Scientist: The target is a phage tail assembly protein from Sphingomonas.

Target sequence: MTDQIPTNQATNLSTRQITLDGPVMHGDTVLIEAGQKVTIRKPGSGELRGLTLSALNQLDVLSLEILLPRITSPQILKGASMDVADLMQFGGEVMDFLLPSAAKAAIRSAFPTE

Starting binder: LREEVEALAEAMGVDLSDEELEEVVEAAKRNRERLERAGLSSGKTRRIIRSLMAGNLYMILQAKRNS

Predicted complex (target, then binder):
Amino acid sequence: MTDQIPTNQATNLSTRQITLDGPVMHGDTVLIEAGQKVTIRKPGSGELRGLTLSALNQLDVLSLEILLPRITSPQILKGASMDVADLMQFGGEVMDFLLPSAAKAAIRSAFPTE
Amino acid sequence: LREEVEALAEAMGVDLSDEELEEVVEAAKRNRERLERAGLSSGKTRRIIRSLMAGNLYMILQAKRNS
């Protein structure tokens, strides 16, 4: 009964794509080439085990390195390196996934030209 | 950034003390510098900072409701 129709459309938006500015490297090997799209999905509670909203809100590198392998396709392997700009963009999408709908609506209300 | 934090706090219904406002503003400034040094565009930086500010304000709001 509490399921909202806009929430169903938000569930369709429970994935995002980020176009990489630089390659994802594992050692000297290109794992994912620059310019390719990586799909990131909303983490479930199990995937957040051991992580905190506070650390993720600080764009903590260790926390993101733990989380991203669990929620990216193509998979960003743990220990892979990437452009810091890409890592920060992934962190931003993670925060957007974790914010409640009211907080996201508040962003739209406060900054409507966006 | 101070004006943006104030606008977002109002939209979220968060009543910030002066200390809390300063903390959120300083965190947003550090995040902006960090994102700019990483090479993100101004548009992407602005979007990400807004999500991070909302996350910070949400945690403050939850703390006030639970105290």

All the structures and outcomes we discuss are computed predictions, with no experimental check behind them.

In the first step, does L8M leave the target bound more firmly than the starting design does?

Colleague: No, less firmly, by prediction. L8, in the binder's first helix, rests against the target's A106, I107 and F111. Methionine keeps I107 and F111 but loses A106, so branched leucine probably fits this nonpolar patch better than a slender, flexible chain. The starting binder remains our working design.

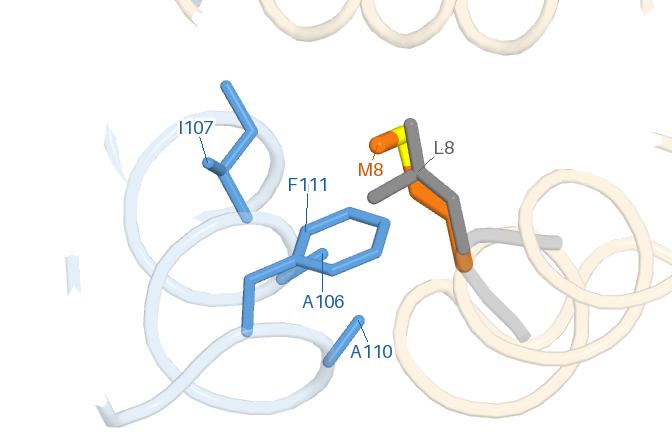
L8M beside the target's A106, I107, A110 and F111, with the old side chain gray, the new one orange and target residues blue. In every panel, a dashed line is a polar contact in that particular model; the discussion ignores those that don't recur across predictions.

Scientist: What does L52K do to complex formation?

Colleague: It is predicted to be strongly disfavoured. L52, in the third helix, lies against the target's N57, L59 and M95, and its backbone hydrogen-bonds to N57. Lysine keeps L59 and bonds to the backbone of N57, but gives up the rest. A charged tip likely suits this largely greasy site poorly, so leucine stays.

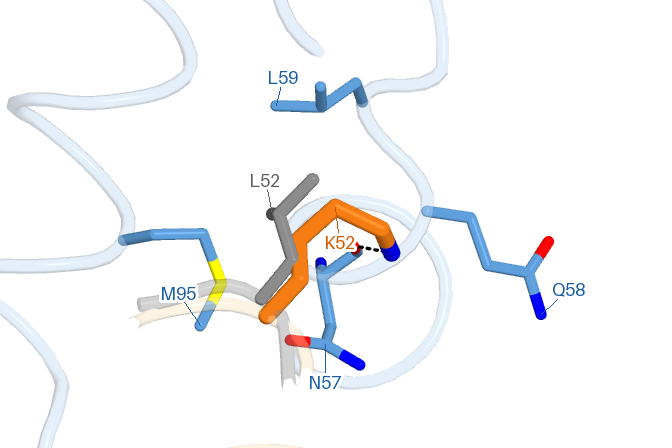
L52K with the target's N57, Q58, L59 and M95.

Scientist: Do L35A, R50H, N56S and Y58N together give a gain in affinity?

Colleague: Yes, predicted affinity improves. In the second helix, A35 still touches the target's M88, and the binder's I48 now settles against M88 and Q89. In the third helix, S56 hydrogen-bonds to the target's N57, which asparagine only grazed.

There are losses too. H50 keeps the target's F111 but lacks arginine's salt bridge to E114, and N58 keeps P100 but loses L53. The binder's R34 and K44 also give up hydrogen bonds. No single mutation can take the credit, and all four enter the working design.

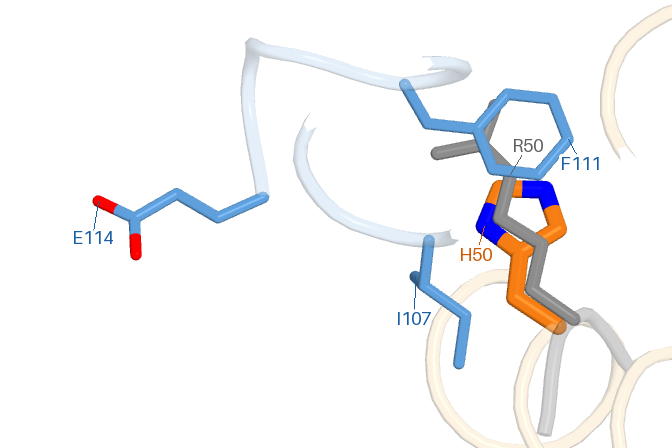
R50H with the target's I107, F111 and E114.

Scientist: How would you rate N31I: better binder, worse binder, or equivalent?

Colleague: About equivalent in the prediction. N31, in the second helix, only brushes the target's L59 and M88. Isoleucine makes a proper nonpolar contact with L59, and the binder's R34 regains hydrogen bonds to the backbone of Q58 and L59. These additions bring no evident benefit, and we keep asparagine.

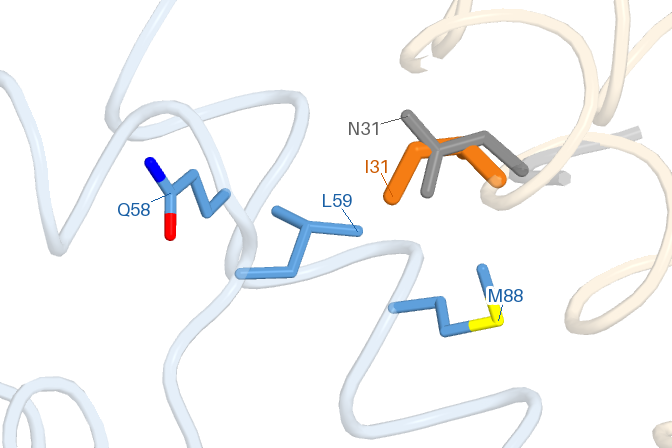
N31I with the target's Q58, L59 and M88.

Scientist: I'm curious whether A35Q holds the target more firmly than the working design does.

Colleague: No, the modelled hold is weaker. Glutamine touches the target's M88 as alanine does, but the binder's I48 loses M88 and its L40 loses Q89, although R34 gains hydrogen bonds. My inference is that the longer, polar side chain disturbs its neighbours' packing. Alanine stays.

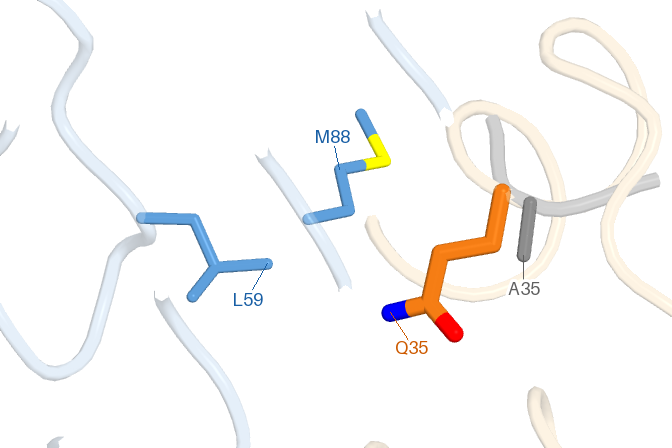
A35Q with the target's L59 and M88.

Scientist: Next come A7R, S51I, L52H and S56A together. How does complex formation respond?

Colleague: It is predicted to be essentially unaffected. R7, in the first helix, hydrogen-bonds to the backbone of the target's A110 and touches F111. I51, in the third, makes a firmer contact with M95 than serine does. H52 preserves leucine's contacts with N57, L59 and M95 and adds hydrogen bonds to N57. Meanwhile, A56 loses serine's bond to N57, and the binder's A54 loses L99. Gains and losses may cancel, and none of these mutations is adopted.

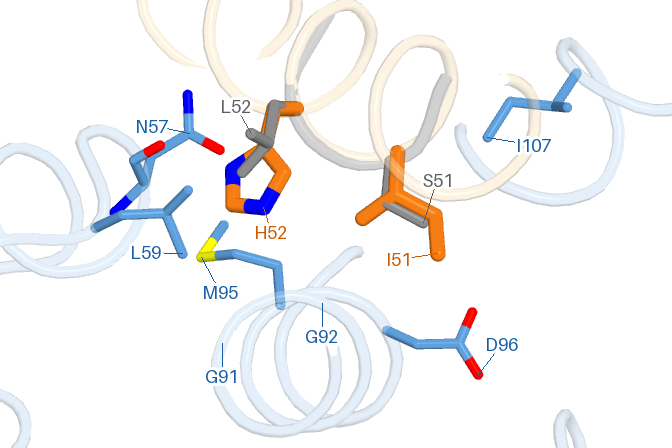
L52H and S51I with the target's N57, L59, G91, G92, M95, D96 and I107.

Scientist: Does the combination of L8R, A11P, R34E and R47Y raise affinity?

Colleague: No, predicted affinity falls sharply. The binder's placement becomes too uncertain to describe new contacts. In the working design, L8 and A11 face the target's nonpolar patch around A106, R34 lies on M88, and R47 forms a salt bridge with E93. Charge in that patch, a proline within a helix, a charge reversal and a lost salt bridge are all plausible causes. We discard the set.

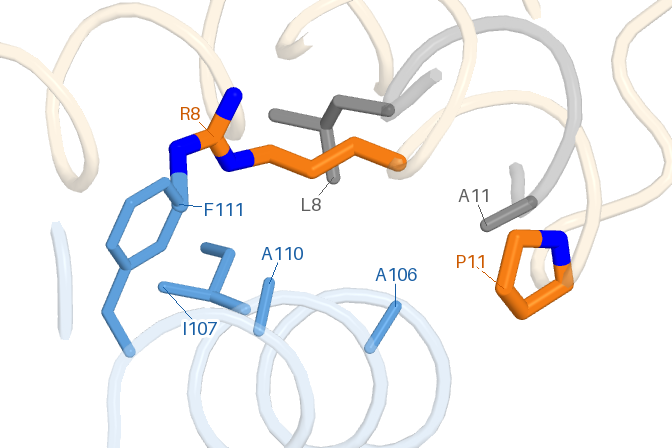
L8R and A11P with the target's A106, I107, A110 and F111.

Scientist: Is A35Y better, worse or equivalent?

Colleague: It is predicted to be a much worse binder. Tyrosine itself makes more contact than alanine, reaching the target's L59 and hydrogen-bonding to the backbone of M88. But the binder's L40 and I48 both lose M88, and A38 loses V84. The ring seems to gain its contacts at its neighbours' expense, so we keep alanine.

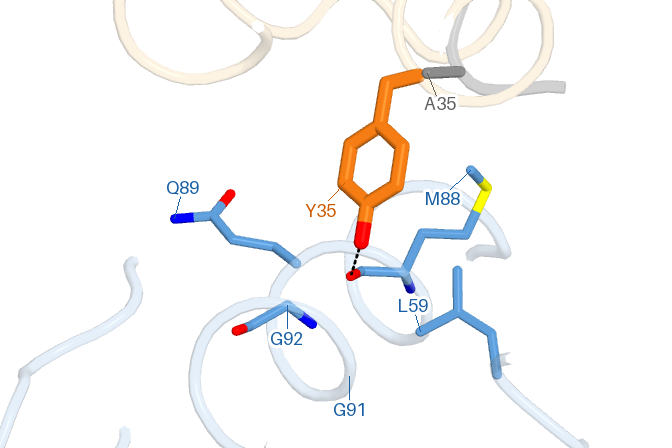
A35Y with the target's L59, M88, Q89, G91 and G92.

Scientist: Would A54Y tighten the grip on the target?

Colleague: No, the computed grip is far weaker. A54, in the third helix, sits against the target's L99 and I107. Tyrosine keeps both and adds P100 and A103, while the binder's N58 loses P100 and M12 loses A106. This space probably suits a methyl group and takes a ring only by shifting the surrounding fit. We leave A54 alone.

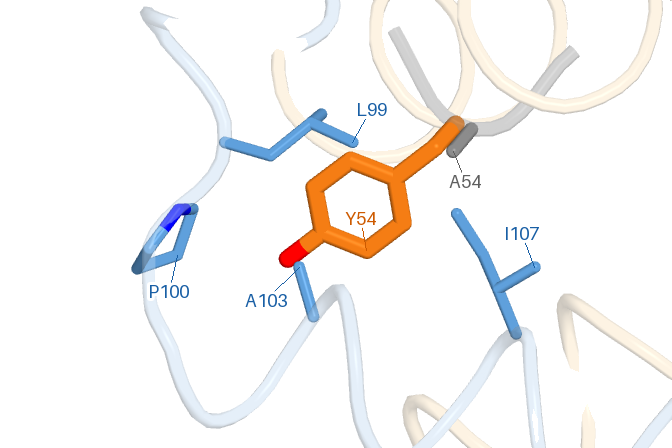
A54Y with the target's L99, P100, A103 and I107.

Scientist: What is the outlook for the complex with M12Y, I48Q, A54M and M59T?

Colleague: Its formation is predicted to be heavily disfavoured, and no reliable binding arrangement emerges. All four original residues touch the target: M12 at A106, I48 at M88 and Q89, A54 at L99 and I107, and M59 at L53, S54 and N57. Extra bulk at 54 would fit the previous step, and a polar residue at 48 could weaken packing, but their effects can't be separated. The working design stands.

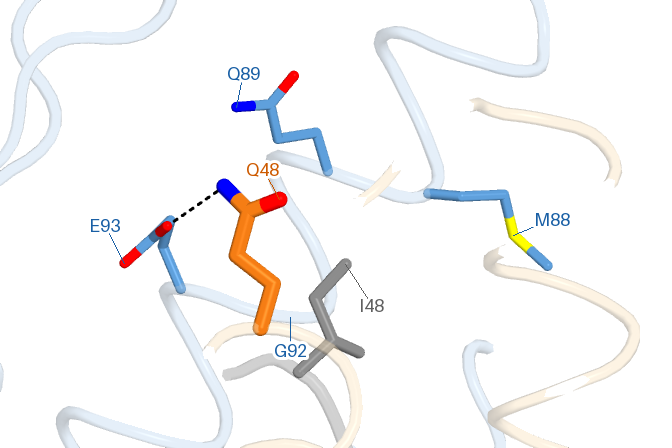
I48Q with the target's M88, Q89, G92 and E93.

Scientist: Is there an affinity gain from A7V, M12L, L40A and S51T?

Colleague: No, predicted affinity is about the same. V7 meets the target's A110, L12 adds A103 to A106, and T51 rests on M95 and D96. However, shortening L40, in the loop between the binder's second and third helices, loses M88 and Q89 and leaves only a glancing touch on A85. The added packing may offset that loss. We carry none of these forward.

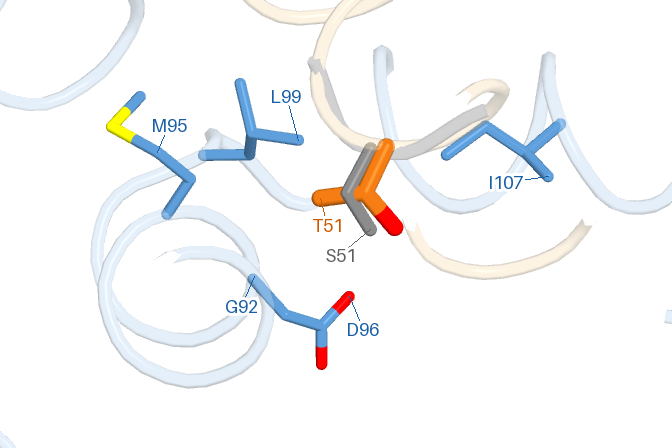
S51T with the target's G92, M95, D96, L99 and I107.

Scientist: How do you evaluate S51I on its own?

Colleague: It is predicted to be a better binder. Serine sits near the target's N57, G92, M95, D96, L99 and I107 but hardly engages them. Isoleucine presses against M95 and D96, apparently filling an underused space with nonpolar bulk. Elsewhere, the binder's R34 gains L59 and R46 forms a salt bridge with E114. Its companions may have masked this benefit in the sixth step. S51I joins the working design.

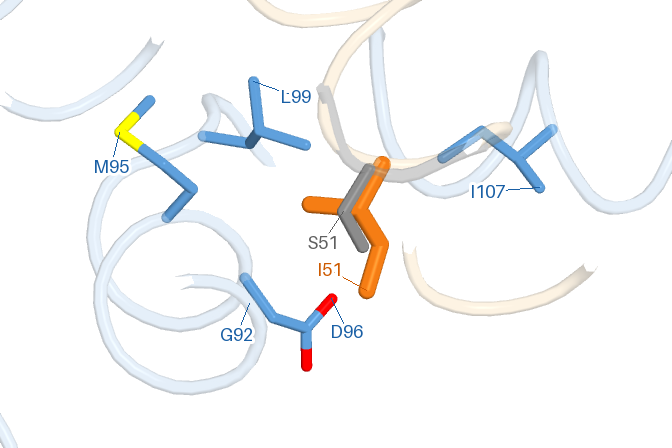
S51I with the target's G92, M95, D96, L99 and I107.

Scientist: With R34G, is the target bound more firmly?

Colleague: No, about as firmly, by prediction. Arginine, in the second helix, lies along the target's L59 and M88, whereas glycine scarcely reaches M88. The salt bridge between the binder's R46 and the target's E114 also disappears. These contacts seem to contribute little, though we retain R34.

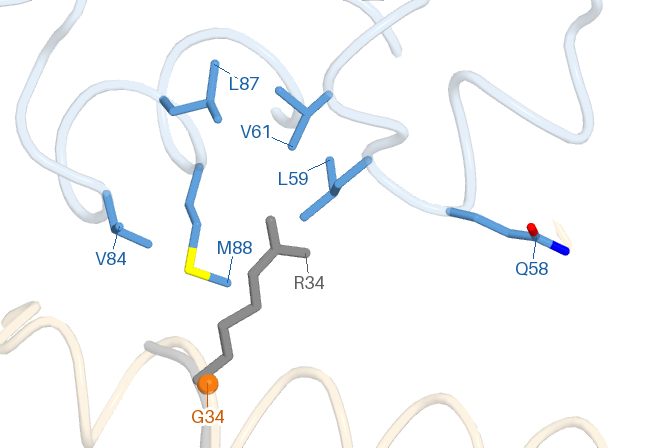
R34G with the target's Q58, L59, V61, V84, L87 and M88.

Scientist: What do you expect A35E to do to complex formation?

Colleague: The prediction disfavours it. Glutamate still touches the target's M88, but the binder's I48 loses that residue, just as with glutamine and tyrosine here. A charge beside methionine may be unwelcome, but the feature all three share is being larger than alanine, which we keep.

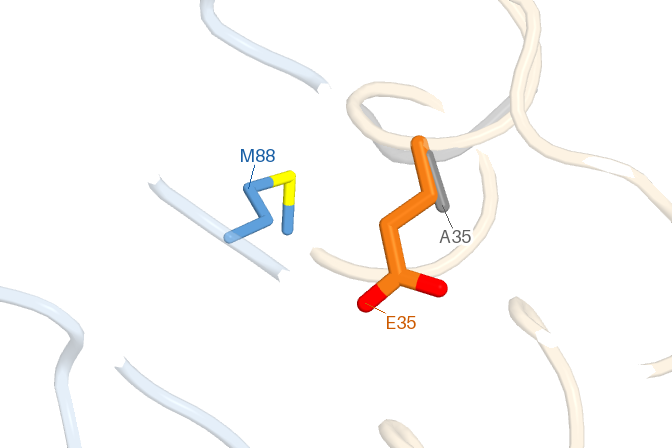
A35E with the target's M88.

Scientist: Is E26R a gain-of-affinity mutation?

Colleague: No, computed affinity hardly changes. Position 26 is in the second helix, and neither side chain makes lasting contact with the target, which probably explains why reversing the charge is tolerated. The binder's R46 again loses its salt bridge to E114 without apparent cost. E26 stays.

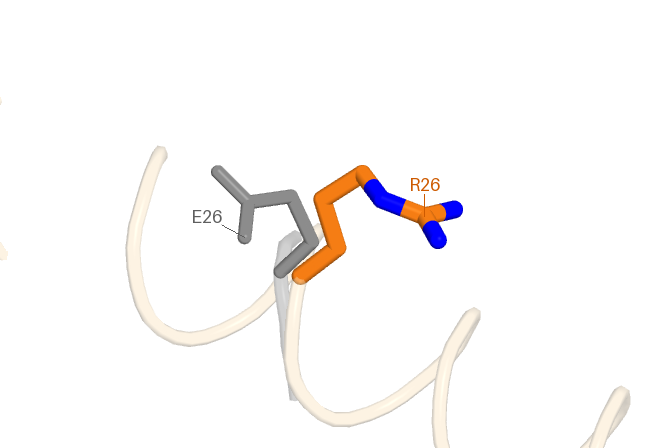
E26R, with no target residue close enough to be drawn.

Scientist: Take E4L, L40K, I48V and L52V together: better, worse or equivalent?

Colleague: Far worse, according to the prediction. L4, in the first helix, adds the target's A110 to F111, and V48 keeps M88 and Q89. But K40 abandons leucine's contacts with A85, M88 and Q89, while V52 retains only L59, losing N57 and M95. The losses at 40 and 52 are the likeliest causes, though neither is isolated. We drop all four.

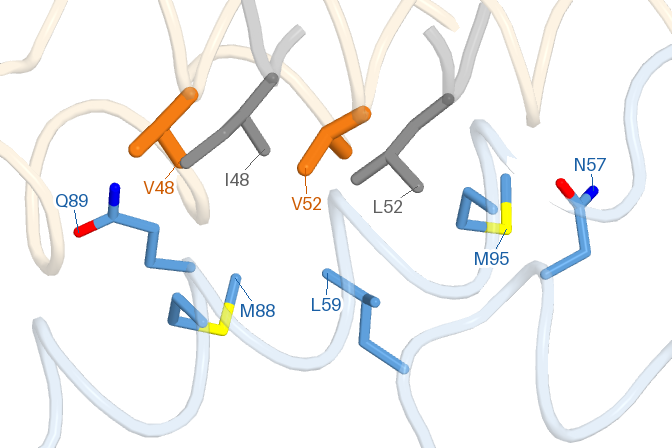
L52V and I48V with the target's N57, L59, M88, Q89 and M95.

Scientist: Does L52P give a firmer hold than the working design?

Colleague: No, the predicted hold is much looser. Proline keeps the target's L59 but loses the contacts with N57 and M95, including the backbone hydrogen bond. It may also distort the third helix. Lysine and valine at this position lose M95 and that same bond, whereas histidine keeps them, which suggests they matter. Leucine remains.

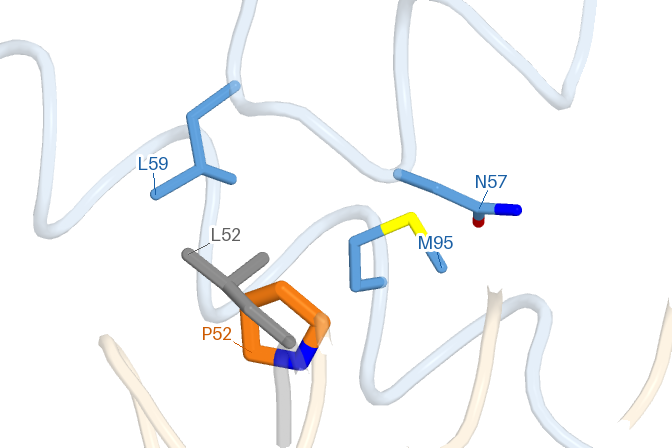
L52P with the target's N57, L59 and M95.

Scientist: How do E4S, A38D, L40Y and H50R affect formation of the complex?

Colleague: They are predicted to hinder it greatly. S4 keeps the target's F111, and R50 restores its salt bridge to E114. D38, in the second helix, largely loses alanine's contact with V84 and A85. Y40 keeps A85 and hydrogen-bonds to Q89 but loses M88. Charge and bulk beside this nonpolar surface may outweigh the new polar bonds, though I can't single out one mutation. The set is left out.

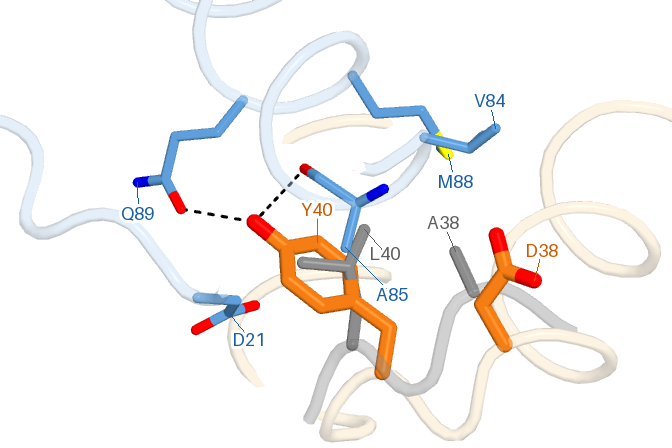
L40Y and A38D with the target's D21, V84, A85, M88 and Q89.

Scientist: Which design comes out best overall?

Colleague: The one carrying L35A, R50H, S51I, N56S and Y58N. It is predicted to bind far better than the starting design, and its interface is modelled with confidence.

Final binder: LREEVEALAEAMGVDLSDEELEEVVEAAKRNRERAERAGLSSGKTRRIIHILMAGSLNMILQAKRNS

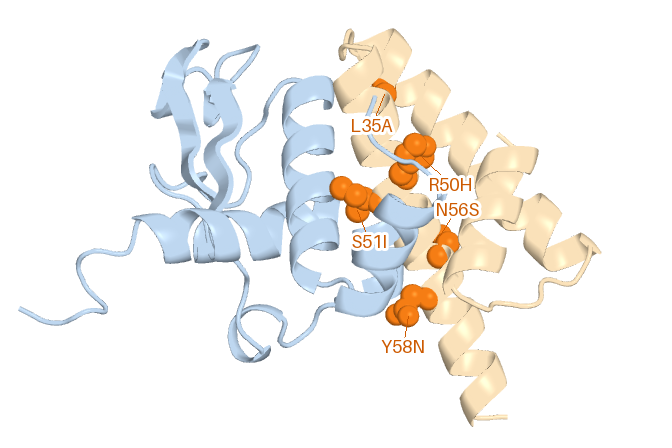
The final complex, with the target pale blue, the binder pale orange and side chains that differ from the start as orange spheres.

Scientist: So what does this target want from a binder?

Colleague: The predictions favour closely fitted, mostly nonpolar side chains. The binder's L8 covers the target's A106, I107 and F111, with A11 and M12 alongside. A38, L40 and I48 cover the stretch from V84 to Q89, though evidence for them comes from combined mutations. At the centre, the predictions favour isoleucine at binder position 51, against the target's M95 and D96, and a residue at 52 that reaches L59 and M95 while keeping its backbone bond to N57. Leucine does that, and histidine may too.

They also favour alanine at binder positions 35 and 54, where larger residues appear to displace neighbouring contacts. The main things to avoid are bulk at those positions, lysine or proline at 52, methionine at 8, and probably charge against the nonpolar patches. Extra contacts from binder positions 31 and 34, and salt bridges to the target's E114, add little predicted affinity.